# Fitting a minibinder to NADH-quinone oxidoreductase subunit C

The binder covers a patch of strands and neighbouring helices on NADH-quinone oxidoreductase subunit C from Chloroflexota, a surface mixing aromatic, aliphatic and charged side chains. All structures and binding outcomes here come from computation, not experiment.

Target sequence: MVENNNNGDKSPEEMVTLDEKGQFLEQTVPGLLSSYEIEIGRSSDTLALIIDPKDLLGIFNILKHDSQTYFDFLVCISVVDYIEYIQIVYHLLSTTKQHKLVVKADLDAGQPSISSLTSLWLGADWYEREGHDLFGVWFEGHPNLEPLLLYEGFEGHPGLKSYPLPEYKEW

Starting binder, 77 residues: DERIELILDYLKEVWKEKGISEDDAEEAVEAFKEFLEQYKKGEKVTPRDLYDRLKDKNFSKSDLDSAFINLIEFLSQ

Computed backbone of the complex, before any changes:
């Protein structure tokens, strides 16, 4: 029997070493979240968690406020349509600890819903509106799931602190 | 300043994972840096200039708008 499988797998994702901060998170996060069922993985060179959507607020509250993680900034939210389910991908950053984390949640495609993160990060607002508009995801507790029309009026307001929304053609 | 660099570096990684080329993602990072520096100085910053610079790159309109507003809100804290 040929034993040497040579492992011809050259996939960089499985062989990428987490940096020092990612290694700290890999050693620390499972203990912090031990009361939850989570799956640990990687997204490129970044530690990733796969979680049950119902645990979103409990997990993210810990990730934001625990002194070892202190994820003070939500970088973005991406929505991926896999037809049979919808996956929400959250990118978290601690601007003070200088570490990053990916969190994924799979939603039922028939009635995709999950709690809004606007109570934890103001920046979730616009990304959640985008996910609702493009993919029909309902973000429970979001203060306003209207289209992004309100930014068209910002051109007439104080421009120093306002972002005037350009008019784009829909792609 | 260091925090903005970290955020933009992470956004660049995310954009590349979505299929944006390295060159286009780097150009977007530079455009965002320039506009955010102008915003911090109290200069009028319009999304038209960001859009004009990036409109021929393969970015989603909504992703650019969401990222820009998120960063402006971060600077306003």
């Amino acid at each position: 029997m040929v034993e040497n499988n040579n492992n011809g797998d050259k996939s960089p994702e499985e062989m990428v070493t987490l940096d020092e901060k990612g290694q700290f998170l890999e050693q620390t996060v499972p203990g912090l979240l031990s009361s939850y069922e989570i799956e640990i993985g990687r997204s490129s060179d970044t530690l990733a968690l796969i979680i049950d959507p119902k645990d979103l607020l409990g997990i993210f509250n810990i990730l934001k406020h625990d002194s070892q993680t202190y994820f003070d900034f939500l970088v973005c939210i991406s929505v991926v349509d896999y037809i049979e389910y919808i996956q929400i991908v959250y990118h978290l950053l601690s601007t003070t600890k200088q570490h990053k984390l990916v969190v994924k949640a799979d939603l039922d495609a028939g009635q995709p819903s999950i709690s809004s993160l606007t109570s934890l990060w103001l920046g979730a607002d616009w990304y959640e509106r985008e996910g609702h508009d493009l993919f029909g995801v309902w973000f429970e507790g979001h203060p306003n799931l209207e289209p992004l029309l309100l930014y068209e009026g910002f051109e007439g307001h104080p421009g120093l602190k306002s972002y005037p929304l350009p008019e784009y053609k829909e792609w | 300043d260091e925090r903005i660099e970290l955020i933009l570096d992470y956004l660049k990684e995310v954009w590349k994972e979505k299929g944006i080329s390295e060159d286009d993602a780097e150009e977007a990072v530079e455009a965002f840096k320039e506009f955010l520096e102008q915003y911090k100085k109290g200069e009028k910053v319009t999304p038209r200039d960001l859009y004009d610079r990036l409109k021929d790159k393969n970015f989603s309109k909504s992703d650019l708008d969401s990222a820009f507003i998120n960063l402006i809100e971060f600077l306003s804290q």

Each candidate is made from the incumbent, the best design so far, and compared with it. Edited positions always belong to the binder.

## Helix 1 and the target's strands

How does E13Q+V14Y fare?

Result: It ranks far lower. Binder E13 forms a salt bridge with target K100, which neutral Q13 only grazes. V14 rests on target C76 and H91, while the larger Y14 keeps only C76, and the pose moves. Either edit could be responsible.

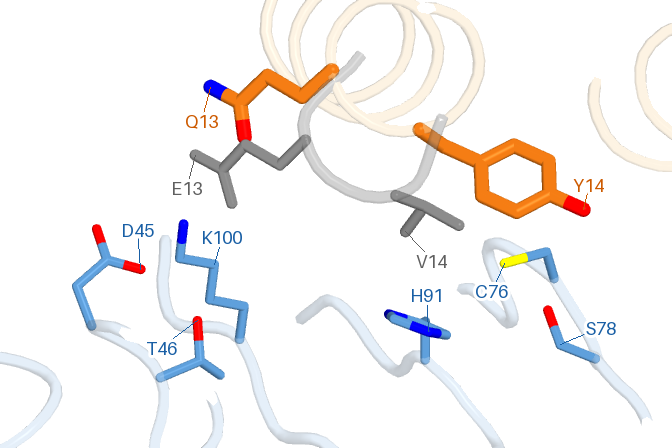
E13Q+V14Y near target C76, H91 and K100, with old side chains gray, new ones orange and target residues blue. Throughout, dashed lines are the polar contacts of just the one model drawn; a bond that most other predictions lack is treated as absent in the text.

What does I7L do?

Result: Predicted affinity falls sharply. Binder I7 lies against target F73, L93 and T95, but leucine misses T95. The binder shifts, also losing the hydrogen bond from its S62 to target E130. Both side chains are equally large, so shape probably matters here.

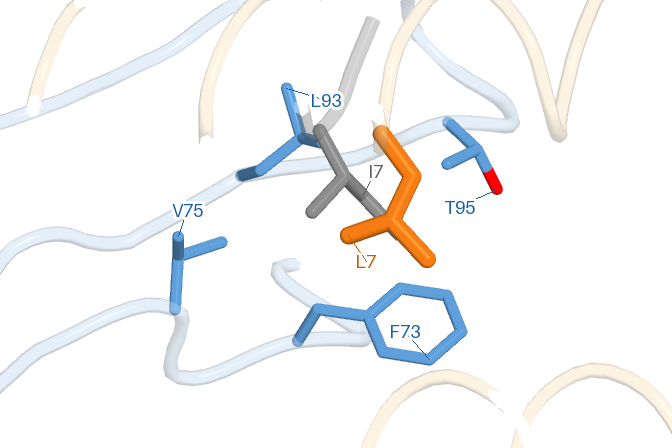
I7L beside target F73, L93 and T95.

What happens with L11H?

Result: The candidate is much less likely to bind, by the model. Binder L11 sits on target V75, and with histidine no reliable pose emerges. A polar ring is plausibly a poor partner for that hydrocarbon side chain.

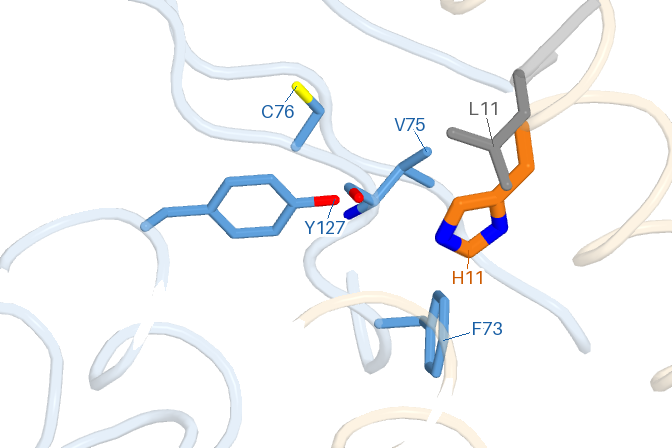
L11H near target F73 and V75.

## Helix 4 and positions across the bundle

Where does F74K rank?

Result: Lower than the incumbent. Lysine retains the phenylalanine's contacts with target F73 and T95 and adds a salt bridge to target D72, in a shifted pose. An exposed ion pair may not repay the loss of aromatic packing.

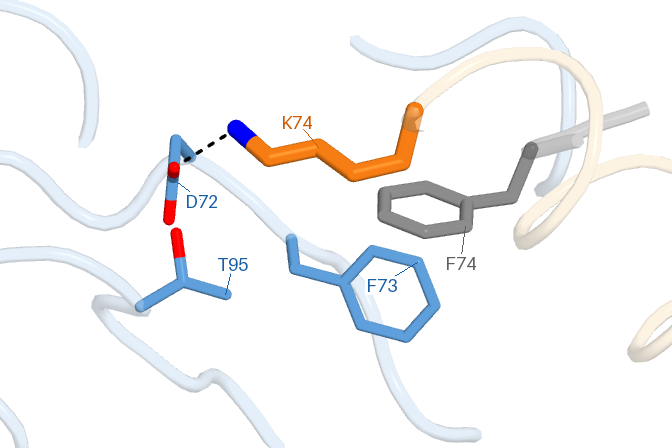
F74K with target D72, F73 and T95.

What comes of G42V+A67L?

Result: A steep fall in predicted affinity. Binder loop position 42 has no lasting target contact either way, and position 67 in helix 4 only brushes target Y127 before and after. The pose changes, but these contacts leave the loss unexplained.

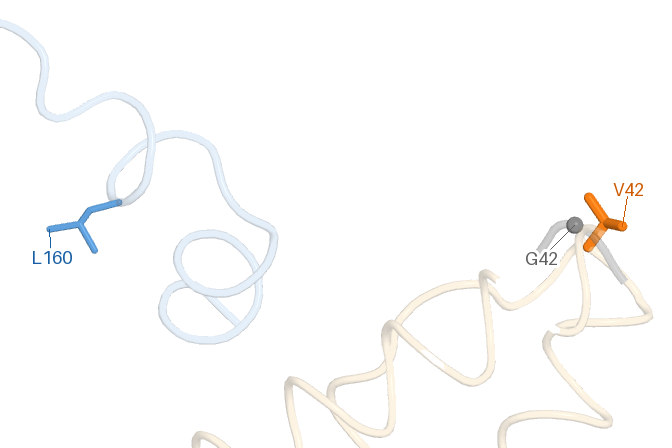
G42V with target L160.

How does I7L+E73D compare?

Result: It ranks far lower, with no dependable pose. Binder E73 leans on target L122, which a shorter aspartate might not reach. However, I7L alone already costs heavily, so the effect of E73D is unknown.

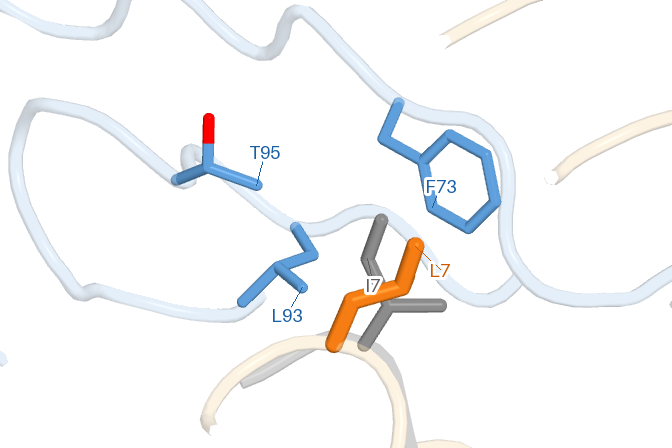
I7L with target F73, L93 and T95.

What is the effect of E13R+Y51I?

Result: Predicted affinity falls. Binder R13 pairs with target D45 but puts a positive charge beside target K100, the glutamate's former partner. Position 51 in helix 3 makes no stable target contact as either residue. Repulsion may contribute, though the edits cannot be separated.

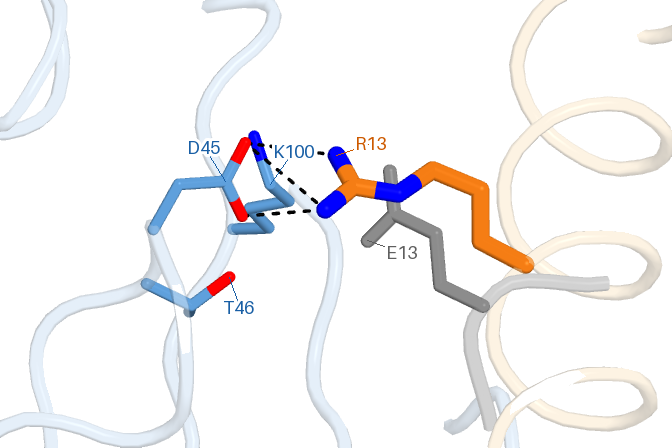
E13R near target D45 and K100.

## Helices 3 and 4 around target W126

What follows from D65G?

Result: The candidate ranks higher and becomes the incumbent. In helix 4, D65 skims target Y168, whereas G65 skims target W126. In the new pose, binder P47 meets target W126, binder S62 meets target Y127, and binder S60 hydrogen-bonds to target E130. Binder D63 no longer sits near that like charge. Removing the side chain seems to let its neighbours settle better.

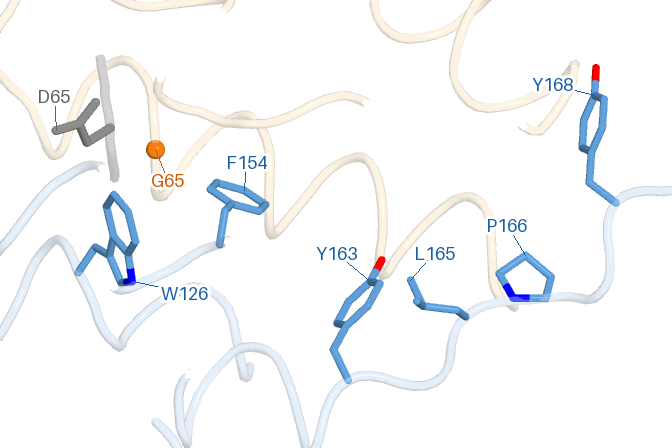
D65G with target W126 and Y168.

How does G42A+L71T do?

Result: It is less likely to bind, by the model. Position 42 still stays off the target. L71, in helix 4, packs against target F73, which the smaller, polar threonine hardly reaches. Reduced hydrophobic cover is a possible cause, though G42A may share responsibility.

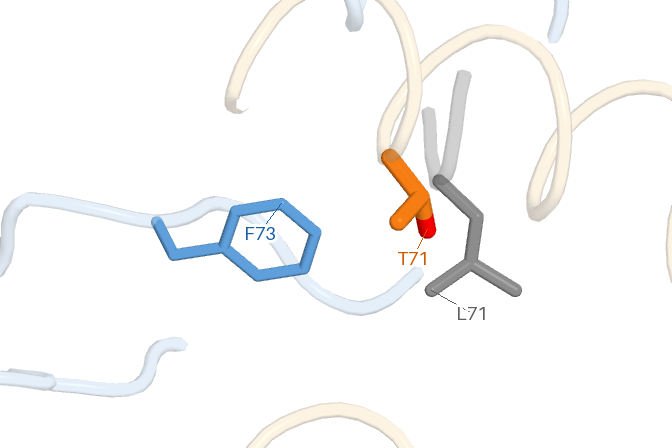
L71T beside target F73.

What about P47Q+L71R?

Result: Predicted affinity drops a long way. P47, in helix 3, rests on target W126 and F154, while Q47 merely grazes target L149. R71 has little contact with target F73, and binder I69 and N70 leave target G123. Both edits put polar groups where nonpolar ones met aromatic rings, and either could account for the drop.

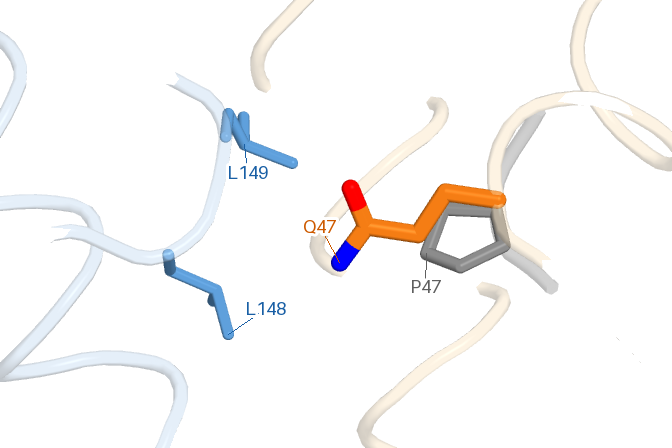
P47Q near target L148 and L149, with the old binder laid onto the new pose.

Where does P47D+D63N land?

Result: Below the incumbent in rank. Binder D47 loses target W126 and scarcely meets F154. Position 63 stays marginal, brushing target Y127 and, as asparagine, E130 too. A charge probably suits the rings less than proline does, but this candidate cannot isolate that.

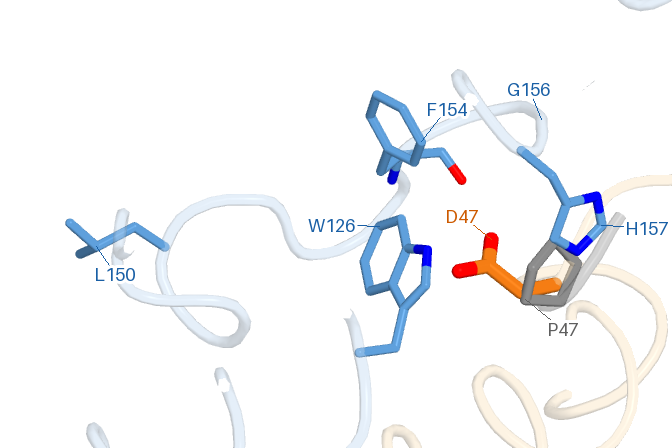
P47D with target W126 and F154.

What does I69T change?

Result: Predicted affinity falls. Binder I69 covers target G123 and W126, while threonine holds no steady contact. As the pose shifts, binder P47 also loses W126. The longer hydrophobic side chain appears to help seat helix 4.

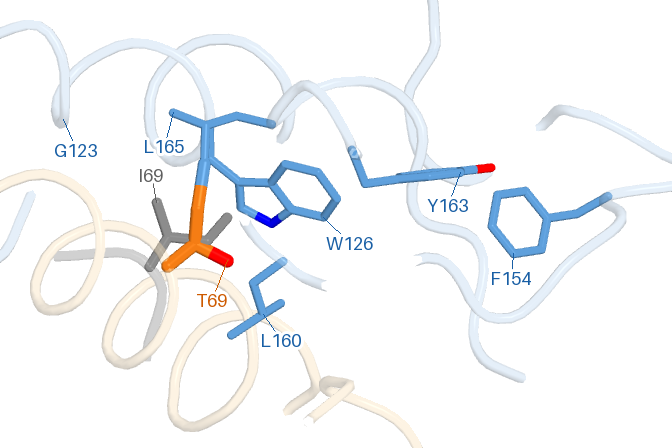
I69T near target G123 and W126.

## Helix 1 and helix 4 side chains

How does I7Y fare?

Result: Its rank is about unchanged, and the incumbent stays. Tyrosine keeps target F73 and L93 and trades T95 for V75, while some contacts elsewhere lapse. Leucine also misses T95, so that loss need not be costly in itself. The ring's extra reach may compensate.

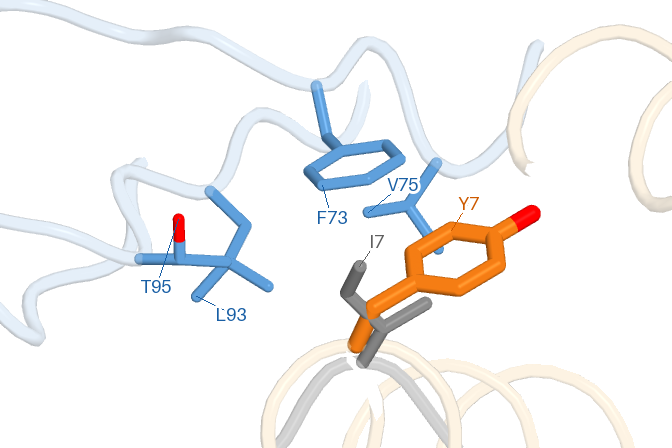
I7Y among target F73, V75, L93 and T95.

What happens with I72F?

Result: The model finds this candidate less likely to bind. Binder I72 just brushes target L165, whereas phenylalanine packs against target W171. The added aromatic contact does not explain the decline.

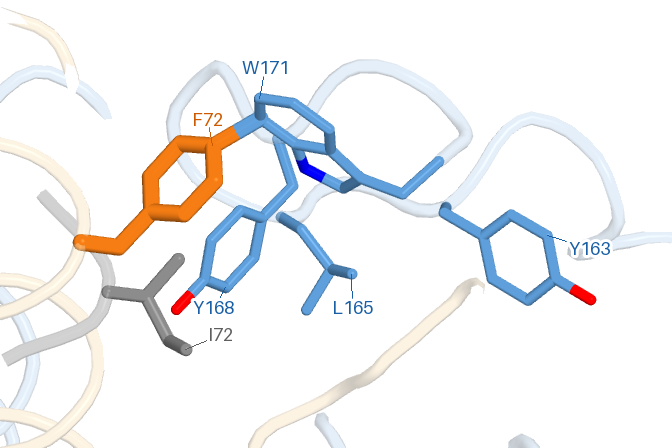
I72F near target L165 and W171.

And with S62H?

Result: Predicted affinity holds roughly level, so the edit is not kept. Serine touches target W126, Y127 and E130 and hydrogen-bonds to E130. Histidine retains only packing on E130. New contacts, binder K61 with target W171 and binder N70 with target Y127, may offset the losses.

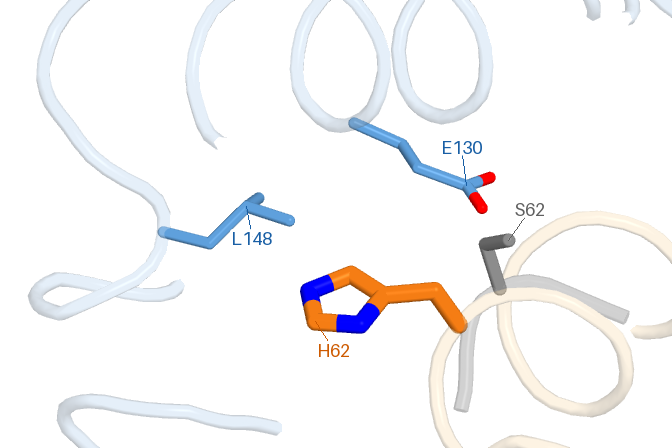
S62H near target E130 and L148, with the old binder laid onto the new pose.

## Polar positions around the interface

What does R48E do?

Result: Predicted affinity rises, and this becomes the incumbent. In helix 3, R48 lies against target Y151, while E48 only grazes target W126. Binder K61 now packs against W126, and the backbone of binder S62 hydrogen-bonds to target E130. The benefit is probably indirect, since glutamate itself touches so little.

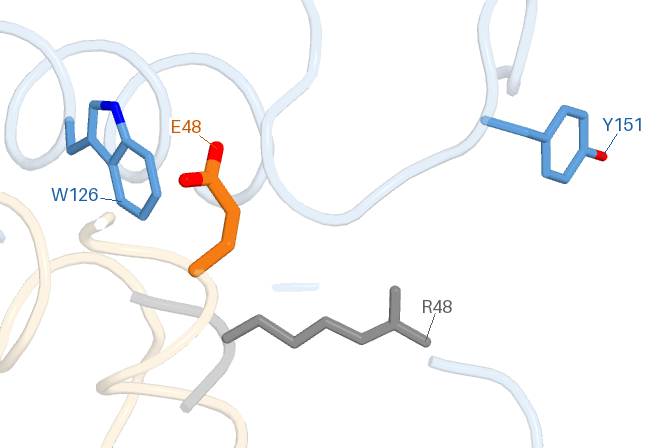
R48E with target W126 and Y151.

How does S60R compare?

Result: It ranks higher and is carried forward. Serine in this binder loop hydrogen-bonds to target E130, whereas arginine both packs against it and forms a salt bridge. A long, positive side chain plausibly suits this acid better, even though binder Y10 loses its packing on target H91.

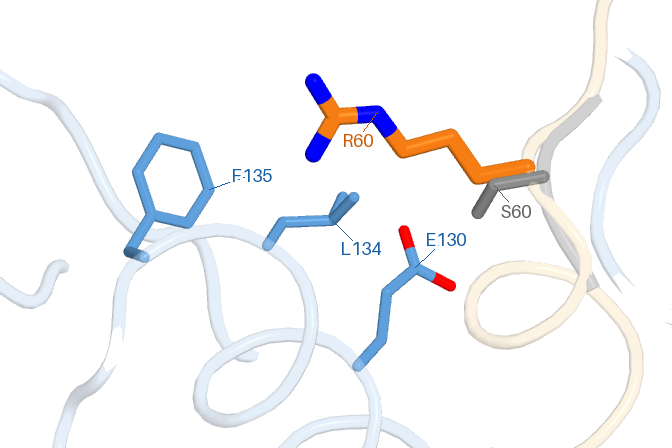
S60R beside target E130, with the old binder laid onto the new pose.

What comes of Y10E+S66G?

Result: The candidate is more likely to bind, by the model, and takes over as incumbent. Binder Y10 touches target V75, L93 and K100 and hydrogen-bonds to H91. E10 keeps V75 and replaces binder E13 as the salt-bridge partner of K100. G66 gives up serine's hydrogen bonds to the target backbone at G123, W126 and Y127, but binder A67 gains a backbone hydrogen bond to Y127. Charge pairing or a closer helix approach could explain the gain, and neither edit is tested alone.

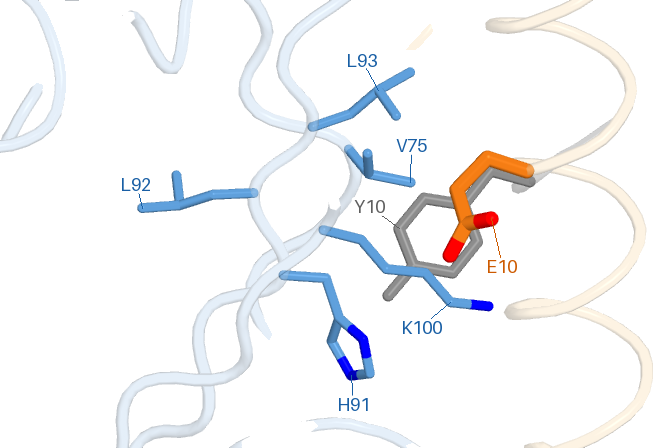
Y10E with target V75, H91, L93 and K100.

## What the target asks of a binder

The best design carries Y10E+R48E+S60R+D65G+S66G. It ranks far above the start, and its interface is confidently predicted.

Final sequence: DERIELILDELKEVWKEKGISEDDAEEAVEAFKEFLEQYKKGEKVTPEDLYDRLKDKNFRKSDLGGAFINLIEFLSQ

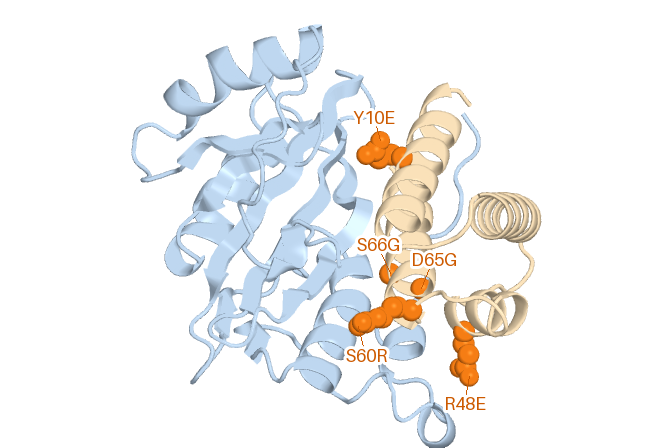
The final complex, with the target pale blue, the binder pale orange and side chains that differ from the start as orange spheres.

On the target's strands, the predictions favor hydrophobic cover: binder I7 and F74 on target F73 and T95, and binder L11 on target V75. Position 7 accepts tyrosine but not leucine. Around target W126, they favor nonpolar packing from binder I69 and probably P47, with glycine at 65 and, less certainly, at 66.

They also favor complementary charges, with binder R60 against target E130 and an acid at binder position 10 or 13 facing target K100. Glutamate is preferred to arginine at binder position 48.

The predictions argue against histidine at binder position 11, threonine at 69, phenylalanine at 72 and lysine at 74. Polar replacements at 47 and 71 look unfavorable too, though only in combined edits. A new salt bridge or aromatic contact is not enough by itself, and is best judged alongside the packing it displaces.